# Fitting a minibinder to a YkgJ family cysteine cluster protein

This site poses a problem of mixed chemistry: aromatic rings and prolines lie among acidic side chains, many of them on loops. A binder has to cover the greasy parts without stranding charged or polar groups away from water. The target is a YkgJ family cysteine cluster protein from Spirochaetales, possibly just one domain of it.

Target sequence: MPAVSKPFYANGLLFSCTRCSECCRIDPGFVFLRKKDTEILVSALKMKYTEFVETYCRWVPGFDGTEQLSLKEKANYDCIFWDRGCSVYESRPLQCRTFPFWPSMLESAKYWKSMSCPGMGKGALHTRGEIELFLAQQRAEPVIERIAVKKPGEI

Starting binder, 93 residues: GRRLLRELFRYLREAAEKAGLKIGRMGLSPEIFDEESWSPRDAVLLAEQLDDIAKVVERRDPELGRKLQRLAEKKEELFEEIAEEYRRRRRRQ

Co-folded model of the target and the binder:
Amino acid sequence: MPAVSKPFYANGLLFSCTRCSECCRIDPGFVFLRKKDTEILVSALKMKYTEFVETYCRWVPGFDGTEQLSLKEKANYDCIFWDRGCSVYESRPLQCRTFPFWPSMLESAKYWKSMSCPGMGKGALHTRGEIELFLAQQRAEPVIERIAVKKPGEI
Amino acid sequence: GRRLLRELFRYLREAAEKAGLKIGRMGLSPEIFDEESWSPRDAVLLAEQLDDIAKVVERRDPELGRKLQRLAEKKEELFEEIAEEYRRRRRRQ
């Protein structure tokens, strides 16, 4: 029987979204998109993919000459879909649907507790198995990337 | 040099602690604040947002916001430090 270190979430974690909207509103950031996210959103918004990207997205410089696709923000740094609530809540990207169960937040109890979301520590029990499914889904659906455009006027 | 990168991580830690900046909730790794284990990818993302971060922080802590603004004015040098560190790490692999 191989010994494997147990994660701090081995007995599960409590979380339920209270719709406080802090993850949509508080500070500058990114909502990175996967292929399936765009498929769901263009279907829900009844748009073509290219129109969706032009209207709602921005390309963010990434590592080693790539760019990653993210939603835009409004001038006040609210998510572009924030309008008295998330206007696409039922079609939220995987990043938003899996919050707060992100690889970075699940590395230790310290990182987990650094989240100030009011839904942390209460609500539904998410078992270790459920948490690991969230993590596996995020690994299986990579963020949309492209080779970085060297000229600022491509769009 | 890594002088600008050290300043970046220091100011961002202060902004999180003193001005309530919520970097970890927006998909950035909390490890970006650790000068010994930071990711070049996360550093690039953070540098790209530095102007916006500085504006948000300045409303909450004007002195710290101005420090971040001055760092944002050196963004090209900061990118060069990140690129140099990335190349250094590749030569060791």

All structures and binding effects here come from prediction, with no laboratory measurement behind them. Each variant is built on and compared with the parent, meaning the best design so far. Target residues are labelled as such, and all others belong to the binder.

## E31→D/K55→E

This pair is predicted to bind better and becomes the parent. Loop residue 31 still rests on target Y111, near the like charge of target E107. On helix 2, K55 only grazed target Y77, whereas E55 lies against it and forms a hydrogen bond. That is a plausible source of the gain, though neither substitution is tested alone.

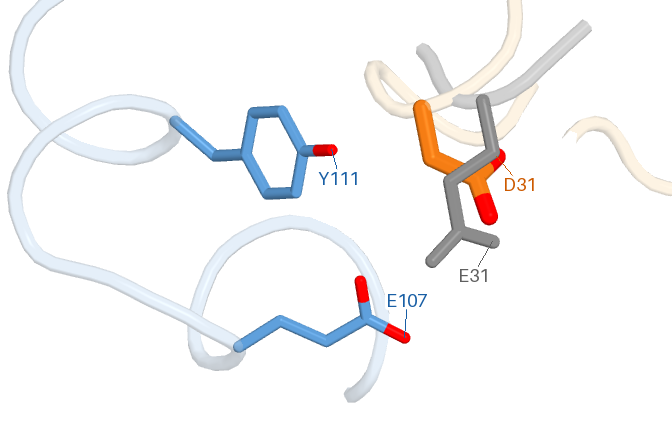
E31→D beside target E107 and Y111, with the old side chain in gray, the new one in orange and target residues in blue. Each close-up shows one of several predicted models, with close polar atoms joined by dashes; the text counts only contacts that most of the models share.

## K22→E/P30→L

The variant is predicted to bind far worse, with no reliable placement on the target. In the parent's loop, K22 forms a salt bridge with target E22, and P30 sits against target S104 and Y111. Charge reversal probably turns attraction into repulsion, while leucine may also disturb the loop's shape.

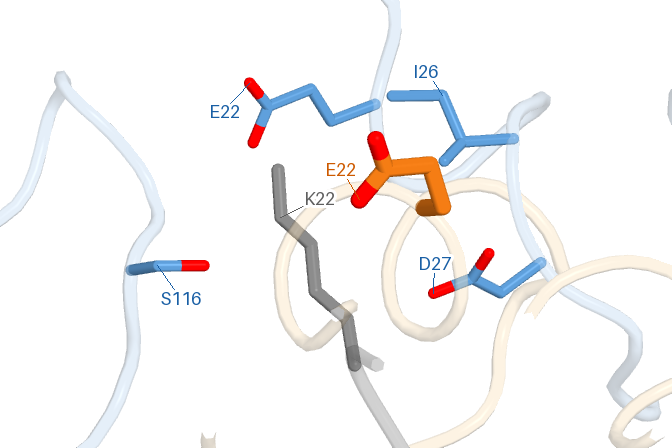
K22→E laid onto the parent's pose, with target E22, I26, D27 and S116.

## A83→M/Y86→G

These substitutions are predicted to destabilize the complex severely, leaving its arrangement uncertain. Both original helix 3 residues touch target F63. Methionine may crowd a space that fits alanine, and glycine removes an aromatic ring while tending to loosen a helix. Either could be responsible.

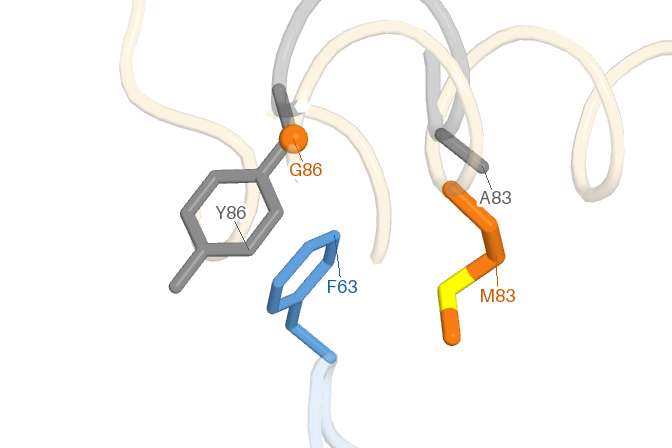
A83→M and Y86→G next to target F63.

## V44→W/D52→P

Together these helix 2 substitutions are predicted to stabilize the complex, and both carry forward. V44 touched target F63, while W44 also covers target G62 and hydrogen-bonds to the backbone of target P61. Tryptophan offers both a broad face and an NH donor, which seems to suit this loop.

P52 keeps aspartate's contacts with target P28 and Y77, giving up a hydrogen bond to Y77 but removing a negative charge near target E73. Q49 also loses touch with target P28. Proline usually strains a helix, so it may be tolerated rather than helpful.

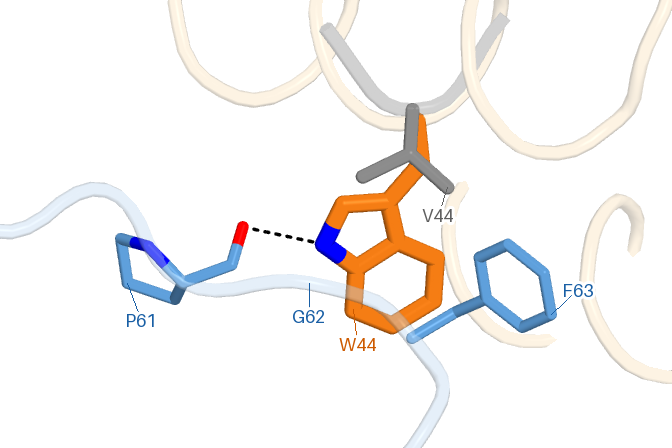
V44→W alongside target P61, G62 and F63.

## K22→R/Q49→P

This combination is predicted to bind worse. R22 keeps the salt bridge to target E22 and the backbone hydrogen bond to target D27, and P49 still touches target F30. Contacts even appear elsewhere, so they don't explain the loss. A second proline in helix 2 may carry a structural cost.

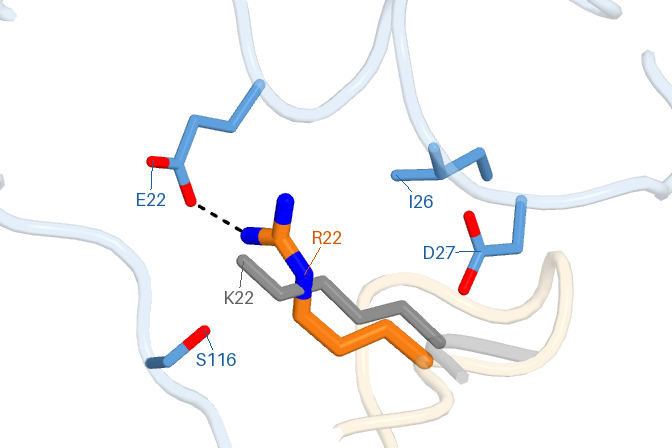
K22→R with target E22, I26, D27 and S116.

## D31→A

Alanine here is predicted to bind better, giving a new parent. It keeps the contact with target Y111 and removes the carboxylate near target E107. The gain belongs to this single substitution, and relief of charge repulsion is the likely reason.

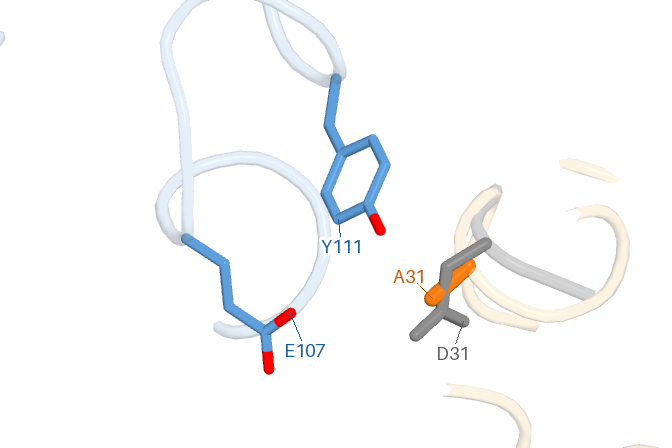
D31→A near target E107 and Y111.

## M26→I/V56→I

The pair is predicted to bind far worse. Loop residue M26 touches target G29 and F30, but I26 reaches only G29. On helix 2, I56 keeps valine's contacts with target P28 and Y77, yet I53 loses target P28 and E55 no longer packs against target Y77. Branching at 26 or extra bulk at 56 may upset a close fit.

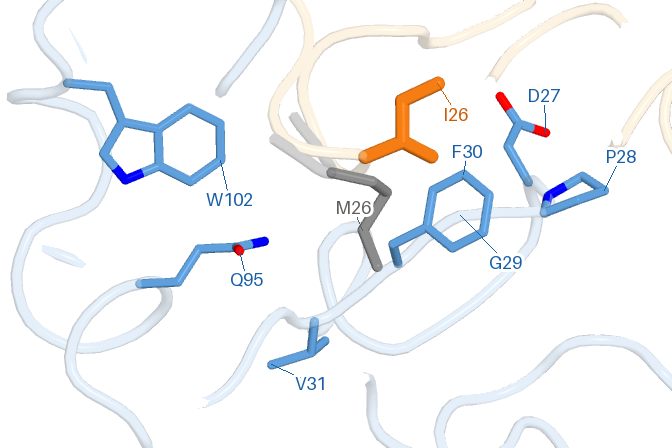
M26→I among target D27, P28, G29, F30, V31, Q95 and W102.

## P30→S/L45→E

A large destabilization of the complex is predicted, and no dependable binding geometry emerges. In the parent, P30 lies against target M105 and Y111, and L45 on helix 2 against target F30 and F32. Both substitutions put polar groups at hydrophobic contacts. Burying glutamate against phenylalanines looks especially costly, although serine may contribute.

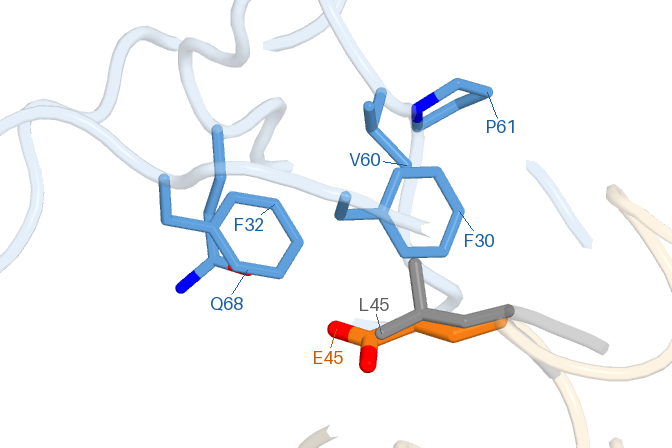
L45→E with target F30, F32, V60, P61 and Q68.

## Q49→N

This variant is predicted to bind about as well as the parent, which stays. The shorter amide still touches target F30 but loses glutamine's hydrogen bond to the backbone of target G29. That bond apparently contributes little.

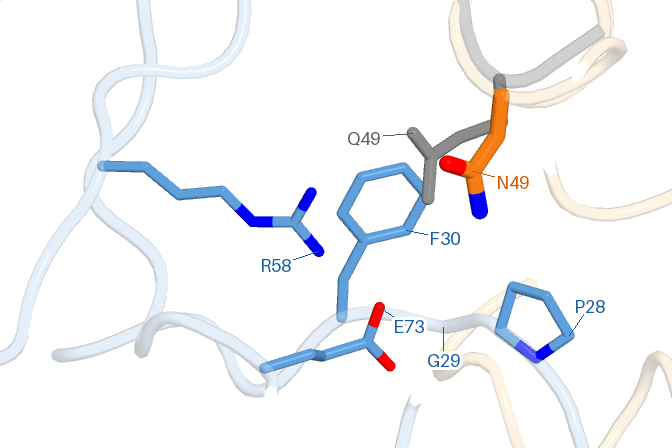
Q49→N with target P28, G29, F30, R58 and E73.

## M26→A/W44→Y

These substitutions are predicted to destabilize the complex. A26 still touches target G29 and has a backbone hydrogen bond with target F30, but loses methionine's packing against that residue. Y44 covers target P61, G62 and F63, so the loop remains engaged. Smaller hydrophobic surfaces at either position could explain the decline.

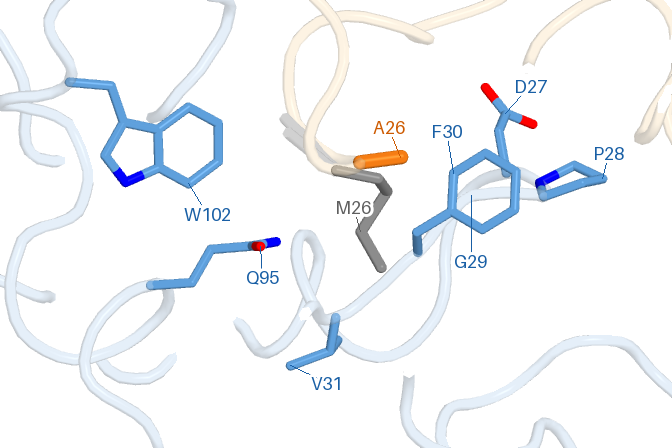
M26→A with target D27, P28, G29, F30, V31, Q95 and W102.

## L12→I/E48→V

The variant is predicted to bind better and takes over as parent. Residue 12, on helix 1, has no consistent target contact in either form. Residue 48, on helix 2, touches target P61 in both. Valine plausibly suits that nonpolar ring better than glutamate does, but an indirect effect of I12 cannot be excluded.

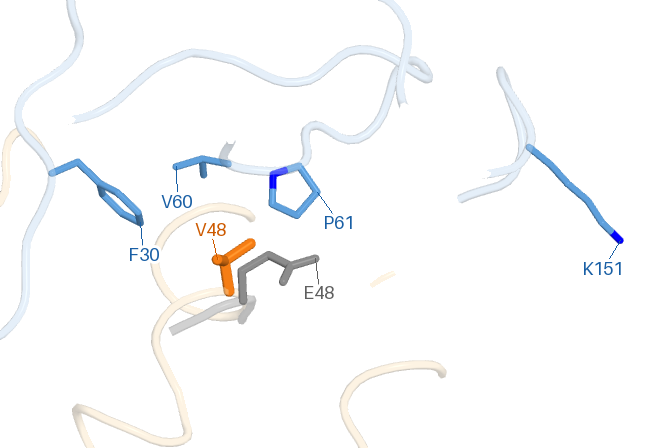
E48→V with target F30, V60, P61 and K151.

## P30→I/W44→Y

Here the design is predicted to bind much worse. I30 loses proline's hold on target M105 and Y111. Y44 covers the target's P61–F63 loop without tryptophan's hydrogen bond to its backbone. V48 also slips off target P61, and E55 stops packing against target Y77. Hydrophobicity alone seems insufficient at 30, though the two substitutions' effects cannot be separated.

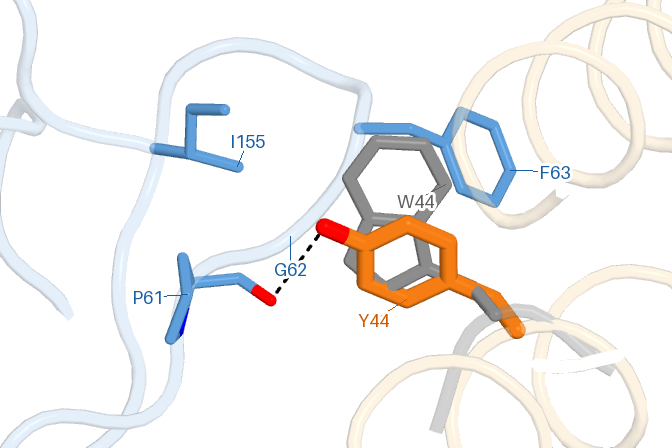
W44→Y with target P61, G62, F63 and I155.

## R60→A/E80→L

This pair is predicted to destabilize the complex. Alanine removes the salt bridge from helix 2 to target D27, while residue 80 on helix 3 has no lasting target contact before or after. V48's contact with target P61 and Q49's bond to target G29 also disappear. The missing salt bridge is the most direct explanation.

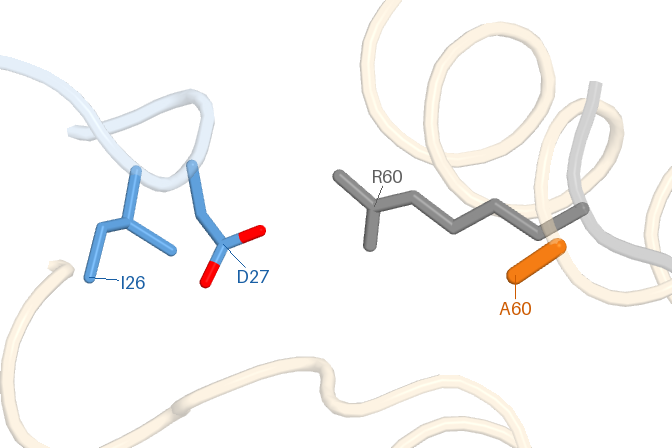
R60→A near target I26 and D27.

## K22→T/R60→E

The result is predicted to bind worse. T22 keeps the backbone hydrogen bond to target D27 and adds another to that residue, but the salt bridges from 22 to target E22 and from 60 to target D27 are gone. R41 gains contact with target F63, while the same V48 and Q49 contacts drop out again. A neutral hydrogen bond seems not to compensate for the lost charge pairing.

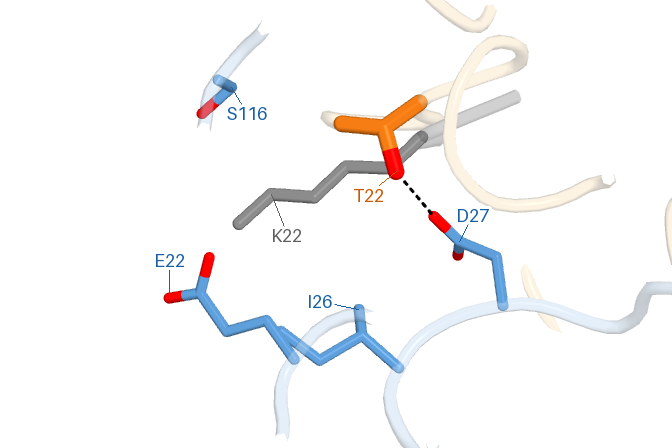
K22→T with target E22, I26, D27 and S116.

## K22→E/R25→E

This double charge reversal is predicted to destabilize the complex greatly, with no trustworthy docked structure. In the parent, K22 pairs with target E22, and its loop neighbor R25 lies against target E22, C23 and C117. The new glutamates would face the target's acidic E22 and D27, making repulsion the likely cause.

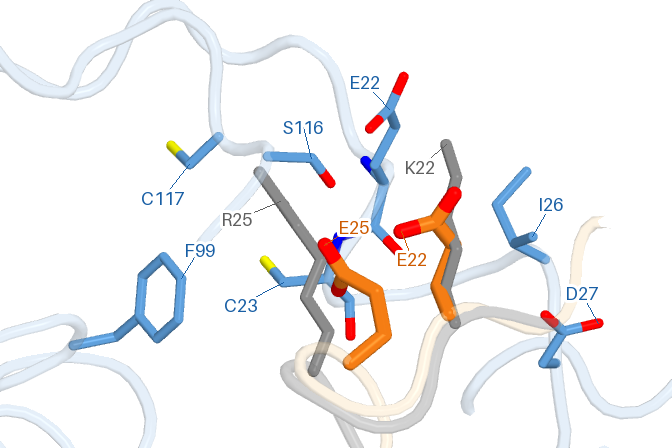
R25→E and K22→E laid onto the parent's pose, with target E22, C23, I26, D27, F99, S116 and C117.

## D34→Y/V56→H

These substitutions are predicted to bind worse. In the loop, Y34 trades a hydrogen bond to target Y111 for packing against target Y111 and S114. H56 hydrogen-bonds to target D27 and the backbone of target I26, keeping contact with target P28 but leaving target Y77. Other contacts form elsewhere, while V48 loses target P61. The new interactions may not repay the cost of burying a polar ring where valine fitted.

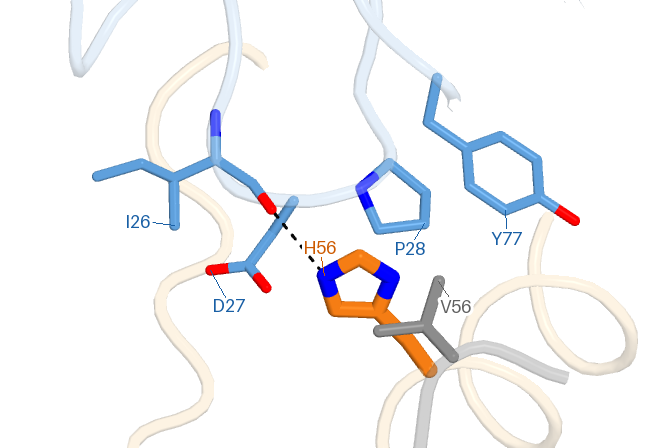
V56→H with target I26, D27, P28 and Y77.

## What this target wants

The best design is the L12→I/E48→V variant. Relative to the start it carries L12→I/E31→A/V44→W/E48→V/D52→P/K55→E, and it is predicted to bind far better, with a confidently modelled interface.

Final sequence: GRRLLRELFRYIREAAEKAGLKIGRMGLSPAIFDEESWSPRDAWLLAVQLDPIAEVVERRDPELGRKLQRLAEKKEELFEEIAEEYRRRRRRQ

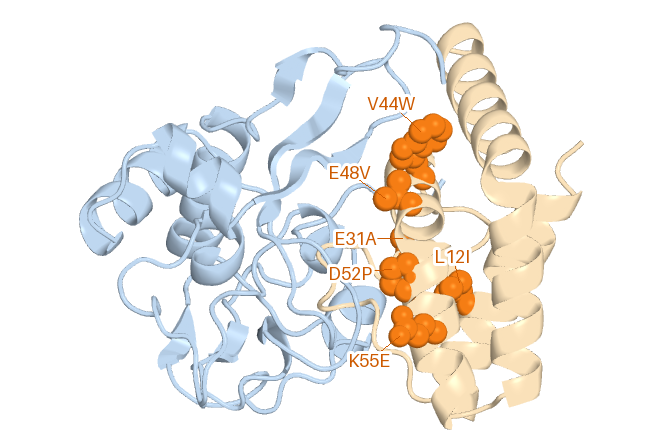
The final complex, with the target in pale blue, the binder in pale orange and side chains that differ from the start as orange spheres.

The predictions favor a hydrophobic face on helix 2: W44 on the target's P61–F63 loop, L45 on target F30 and F32, V48 on target P61, and P52 and V56 on target P28 and Y77. Alongside, E55 hydrogen-bonds to target Y77, and Y86 from helix 3 meets target F63. Position 49 accepts either amide.

In the binder's loop, they favor M26 beside target G29 and F30, P30 against target M105 and Y111, and a small neutral residue at 31. Positive side chains at 22, 25 and 60 suit the acidic patch around target E22 and D27.

The predictions argue against acids facing target E22, D27 or E107, charge at 45, extra bulk at 56, and replacing P30 or stripping the ring from 86. Most of this rests on paired substitutions, so the preference for alanine over aspartate at 31 is the most cleanly isolated gain.